# Fitting an antibody to a helix-turn-helix regulator

A surface that mixes charged side chains, exposed amides and hydrophobic patches poses an awkward chemical problem. A binder must cover the nonpolar parts while compensating every polar group it strips of water. Here that surface belonged to a helix-turn-helix transcriptional regulator from Coprobacillaceae, and the binder was an antibody Fv.

Target sequence: MSSKKLPLITLRKTRLKNNLRQKDIAYVLGCTTQYYSQLERGINVLSYDYATRLALMFNTTPDELFFEEYKKVYIKM

Starting Fv: VH: QVQLQESGPGLVKPSQTLSLTCTVSGYSIYSFYRWNWIRQHPGKGLEWIGYIFAGVLIRYNPSLKSRVTISRDTSKNQFSLKLSSVTAADTAVYYCARSSSSDYYWGQGTLVTVSS VL: DVVMTQSPLSLPVTLGQPASISCRSSQSVLNEDGNPRLEWFQQRPGQSPRLLIYGVSNRYSGVPDRFSGSGSGTDFTLKISRVEAEDVGVYYCYQKGYDYYTFGQGTKLEIK

All structures were computer models, and the effects on binding were predicted from them rather than measured. Antibody residues carry a VH or VL label and are numbered sequentially along each chain; unlabelled residues belong to the target. Each variant was compared with the working design, the best one up to that point.

## The VH loops and the charged rim

Mutating VH Leu57 to Ile, in CDR-H2, was expected to reduce affinity. The leucine had rested against Asp24 and Tyr27 on a target helix, and the variant could not be placed reliably. Isoleucine is just as hydrophobic but branches nearer the backbone, so shape may have mattered here.

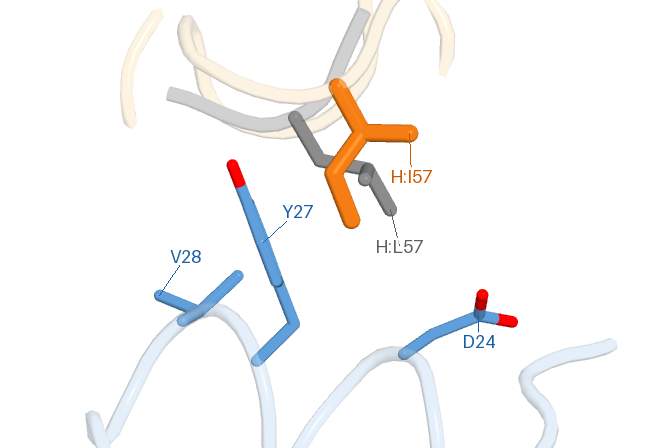
VH Leu57 to Ile beside Asp24, Tyr27 and Val28, with the old side chain gray, the new one orange and target residues blue. Each close-up shows one of several predicted models, with close polar atoms joined by dashes; a bond that most other predictions lack is treated as absent in the text.

VH Phe32 to Asn, in CDR-H1, was predicted to leave affinity about the same. The ring had packed against Ile25, Met57 and Phe58, and its backbone had hydrogen-bonded to that of Met57. Asparagine kept only the Phe58 contact, while VH Leu57 gained one with Val28. The ring apparently contributed less than its contacts suggested.

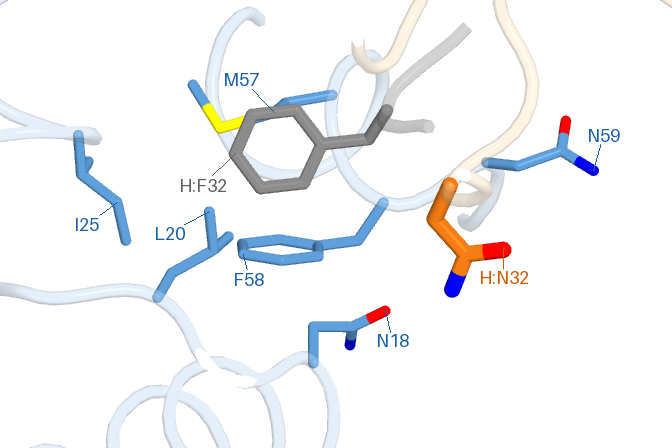
VH Phe32 to Asn near Ile25, Met57 and Phe58.

With VL Asp99 to Leu, in CDR-L3, the Fv was expected to be a weaker binder. Aspartate had formed a salt bridge with Arg21, which leucine cannot do. The variant's pose was uncertain, but losing that charge pair was a plausible cause.

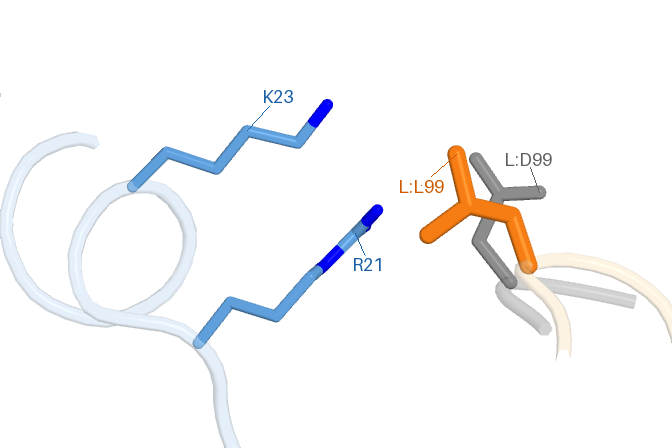
VL Asp99 to Leu, superimposed near Arg21 and Lys23.

Together, VH Arg59 to Ser, VL Asp33 to Glu and VL Tyr101 to Ile were predicted to destabilize the complex. The CDR-H2 arginine had sat near the like-charged Arg21, while the two VL residues had only grazed Leu16 and Asn19, respectively. No dependable pose emerged, and no single mutation could be blamed.

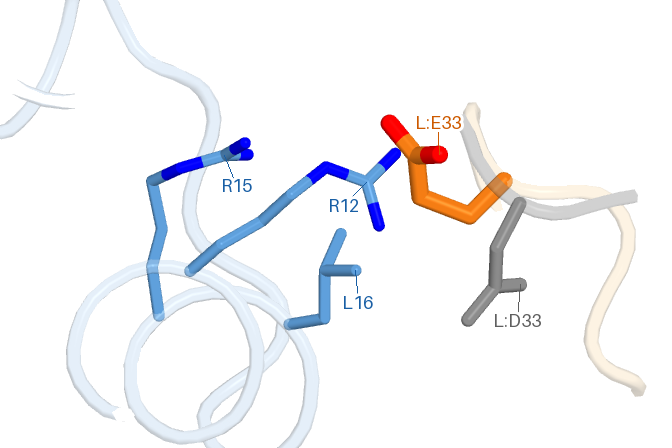
VL Asp33 to Glu near Arg12, Arg15 and Leu16.

VH Ala54 to Gly was expected neither to help nor to hurt. This CDR-H2 methyl group had just brushed Val28, and glycine made no consistent contact, so there was probably little to lose.

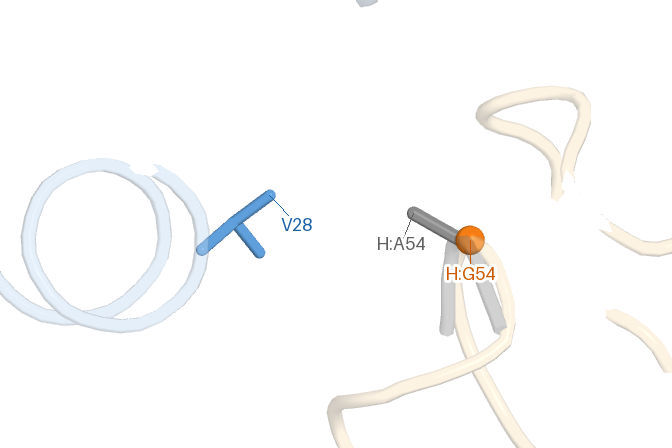
VH Ala54 to Gly beside Val28.

## CDR-L1 and CDR-H1 on the target helices

VL Glu32 to Thr, in CDR-L1, was expected to hurt binding. Glutamate had paired with Arg15 and lain against Leu16. Threonine is shorter and uncharged, but without a trustworthy model of the variant, the cause remained open.

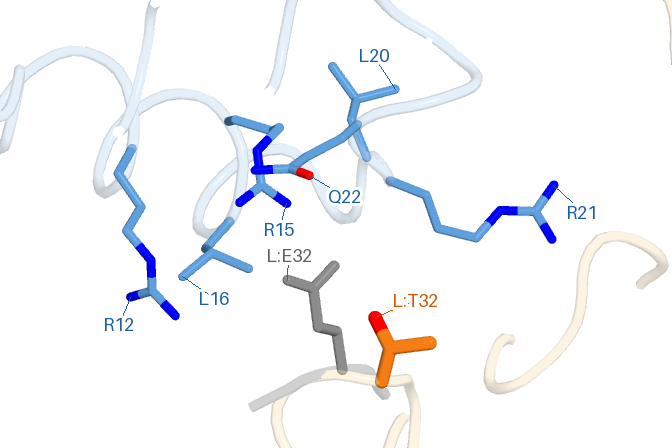
VL Glu32 to Thr, superimposed near Arg12, Arg15 and Leu16.

A variant combining VH Phe32 to Leu, VH Ser101 to Asn and VL Asp99 to Tyr was expected to be a weaker binder. It altered the contact with Ile25, Met57 and Phe58, the CDR-H3 hydrogen bond to the Lys17 backbone, and the Arg21 salt bridge. Its pose was unresolved. Losing VL Asp99 had already looked costly, although the three effects could not be separated.

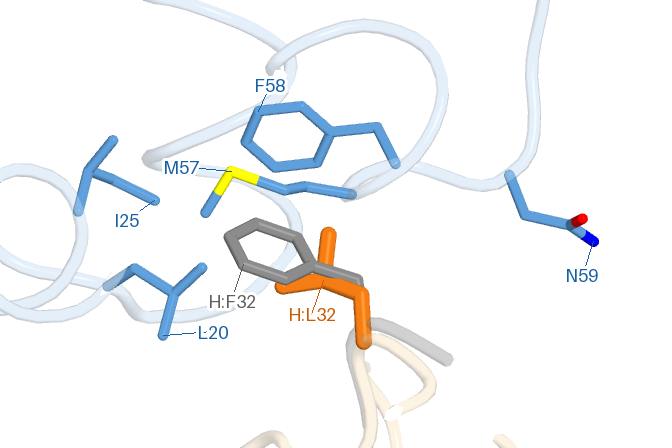
VH Phe32 to Leu near Ile25, Met57 and Phe58.

For VH Phe32 to His, predicted affinity was essentially unchanged. Histidine lay against Phe58 and Asn59, giving up Ile25 and Met57, and VL Asp99 gained a salt bridge with Lys23. As with asparagine, a more polar residue served about as well as phenylalanine.

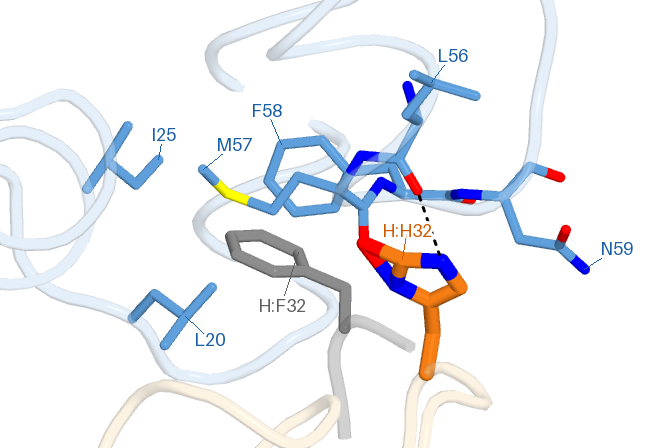
VH Phe32 to His near Met57, Phe58 and Asn59.

## The stretch from Leu16 to Asn19

VL Arg37 to Met, in CDR-L1, was expected to make little difference to affinity. Arginine had hydrogen-bonded to the Leu16 backbone and to Asn19, against which it also packed; methionine only skimmed Asn19. Those bonds may have barely repaid the cost of removing water from a charged group.

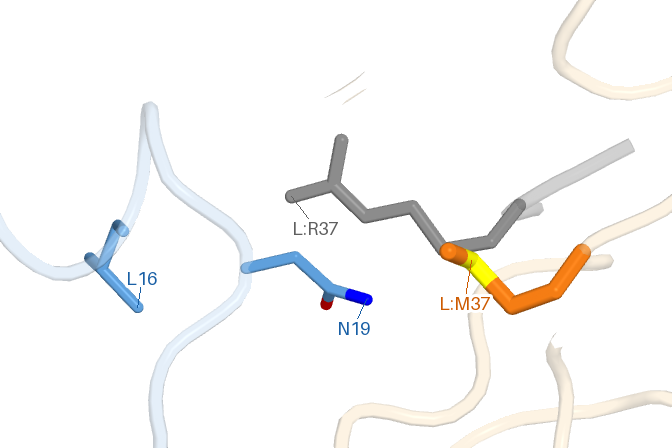
VL Arg37 to Met beside Leu16 and Asn19.

VL Arg37 to Phe was expected to enhance affinity. The hydrogen bonds again disappeared, but the ring packed against both Lys17 and Asn19, and VL Asp33 gained a salt bridge with Arg12. A flat, rigid ring can cover a lysine's methylenes and the face of an amide, which may explain its advantage over flexible methionine. This variant became the working design.

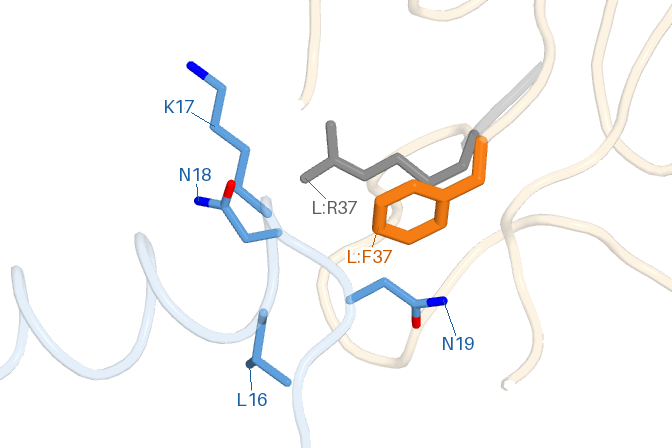
VL Arg37 to Phe, superimposed near Leu16, Lys17, Asn18 and Asn19.

VL Phe37 to Tyr, VL Gly97 to Pro and VL Asp99 to Gly were jointly predicted to destabilize the complex. They added a hydroxyl to the ring on Lys17 and Asn19, constrained the CDR-L3 backbone near Asn19, and removed the partner of Arg21. With three changes and no credible pose, the result said little about tyrosine itself.

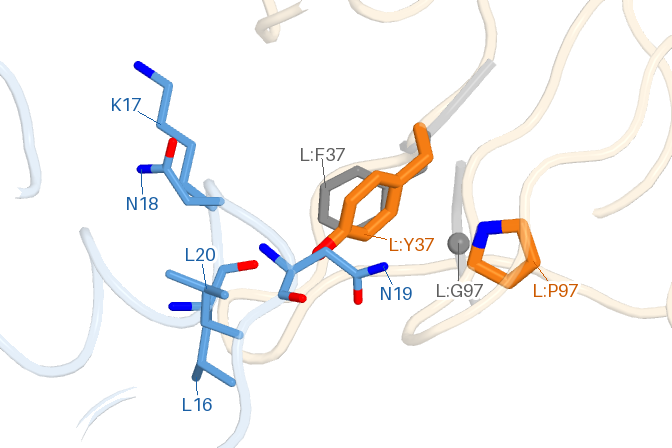
VL Phe37 to Tyr and VL Gly97 to Pro, superimposed near Lys17, Asn18 and Asn19.

## The VH side of the interface

Reversing a charge with VH Arg59 to Asp was expected to reduce affinity. In the working design, this arginine sat near Arg21 but also formed a salt bridge with Asp24. Aspartate held no lasting contact with the target, though VH Phe32 picked up Val28. The attraction to Asp24 probably outweighed the repulsion from Arg21.

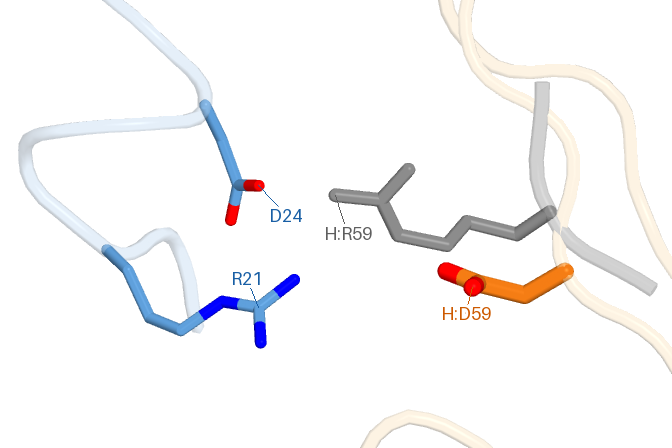
VH Arg59 to Asp near Arg21 and Asp24.

VH Phe32 to Gly was predicted to stabilize the complex by a large margin. By this stage the ring lay against Leu56 and Met57, with its backbone hydrogen-bonded to Asn59. Glycine kept that bond and lost the packing, so contacts alone did not explain the gain. Removing the side chain may have relieved crowding or freed the backbone in a way that asparagine and histidine, tried in an earlier design, could not. The glycine was carried forward.

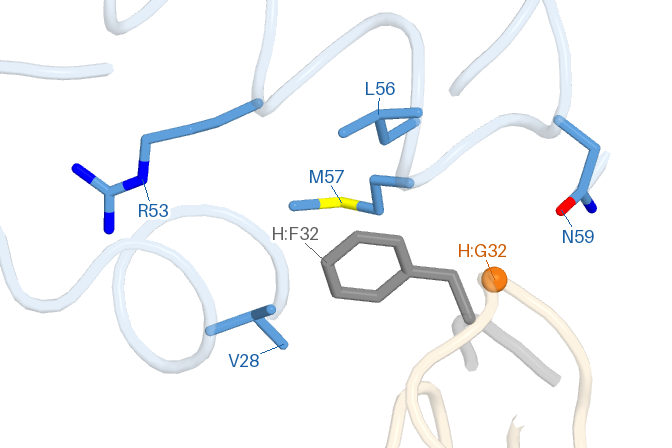
VH Phe32 to Gly near Leu56, Met57 and Asn59.

## The Asn19 loop and its charged neighbours

VL Glu32 to Val was expected to bind about as well as the working design. Glutamate, by then paired with Arg12, gave way to a valine that packed on Leu16 and Asn19 and made a backbone hydrogen bond to Asn19. VH Tyr30 and VH Ala54 gained contacts with Leu56 and Val28, respectively. However, VL Asn31 lost its bond to the Leu16 backbone, VL Asp33 its bridge to Arg12, and VL Phe37 its contact with Lys17.

Gains and losses seemed to cancel, and the glutamate was retained. Its charge was evidently not indispensable, so threonine's earlier result may have reflected its polar hydroxyl or the different background.

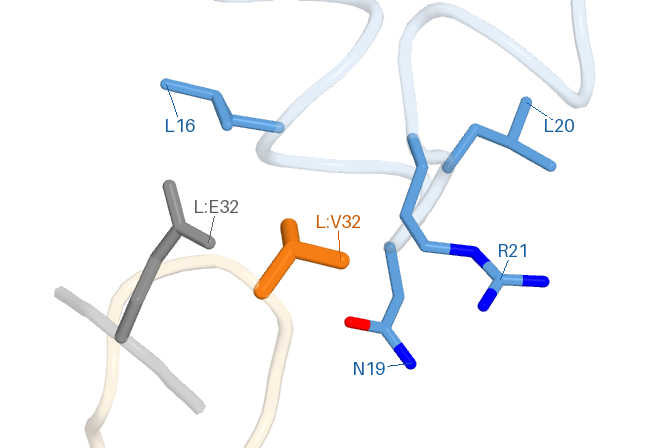
VL Glu32 to Val, superimposed near Leu16 and Asn19.

Introducing VH Ser31 to Leu, VH Arg34 to Phe and VL Tyr98 to Arg was expected to give a stronger binder. In CDR-H1, VH Leu31 lightly touched Leu56 and Met57 as well as Asn59, which the serine had grazed. VH Phe34 traded hydrogen bonds to the Asn18 and Asn19 backbone for packing against Asn18 and Leu20. In CDR-L3, VL Arg98 lay along Asn19 and Arg21, replacing a backbone hydrogen bond to Asn19. Meanwhile, Asn59 exchanged VH Gly32 for VH Tyr27 as its hydrogen-bond partner.

The arginine-to-ring swap echoed the one at VL position 37, but no mutation could be credited individually. All three entered the working design.

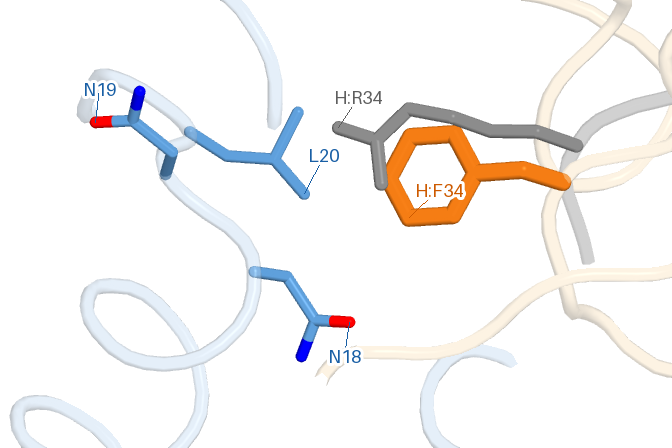
VH Arg34 to Phe beside Asn18, Asn19 and Leu20.

VH Arg59 to Lys was predicted to leave the complex about as stable. Lysine preserved both the Asp24 salt bridge and the proximity to Arg21, and VL Arg98 now also placed its charge near Arg21. Positive charge seemed to matter more than the group carrying it, and the arginine stayed.

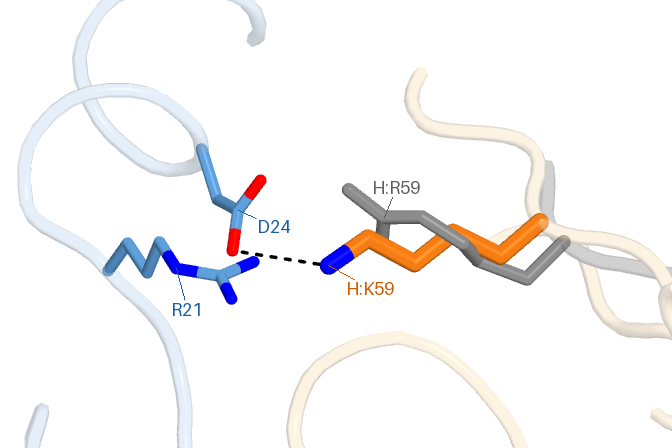
VH Arg59 to Lys near Arg21 and Asp24.

## What the site asks of a binder

The best design carried VH Ser31 to Leu, VH Phe32 to Gly, VH Arg34 to Phe, VL Arg37 to Phe and VL Tyr98 to Arg. Its interface was modelled with confidence, and it was expected to be a far stronger binder than the starting Fv.

Final Fv: VH: QVQLQESGPGLVKPSQTLSLTCTVSGYSIYLGYFWNWIRQHPGKGLEWIGYIFAGVLIRYNPSLKSRVTISRDTSKNQFSLKLSSVTAADTAVYYCARSSSSDYYWGQGTLVTVSS VL: DVVMTQSPLSLPVTLGQPASISCRSSQSVLNEDGNPFLEWFQQRPGQSPRLLIYGVSNRYSGVPDRFSGSGSGTDFTLKISRVEAEDVGVYYCYQKGRDYYTFGQGTKLEIK

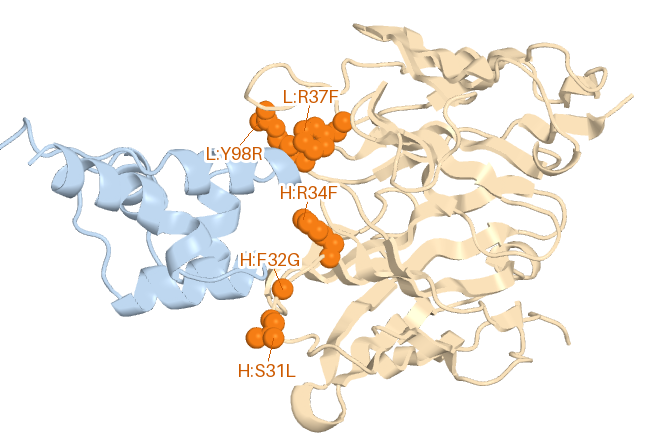
The whole final complex, with the target pale blue, the Fv pale orange and side chains that differ from the start as orange spheres.

The predictions favored aromatic cover for the stretch from Lys17 to Leu20: VL Phe37 on Lys17 and Asn19 and, with less direct evidence, VH Phe34 on Asn18 and Leu20. Beside it, VH Phe53, VH Val56 and VH Leu57 formed a hydrophobic patch over Leu20, Tyr27, Val28 and Met57. Near the helix ending at Phe58, glycine was preferred at VH position 32, with VH Tyr27 and VH Tyr33 meeting Asn59.

Around the rim, the models favored complementary charges: VL Asp99 for Arg21, and arginine or lysine at VH position 59 for Asp24. VL Asp33 also paired with Arg12. They argued against removing the acid at VL position 99, since every variant lacking it was expected to bind more weakly. They also disfavored aspartate at VH position 59, isoleucine at VH position 57, threonine at VL position 32, and keeping the ring at VH position 32 merely because it touched the target.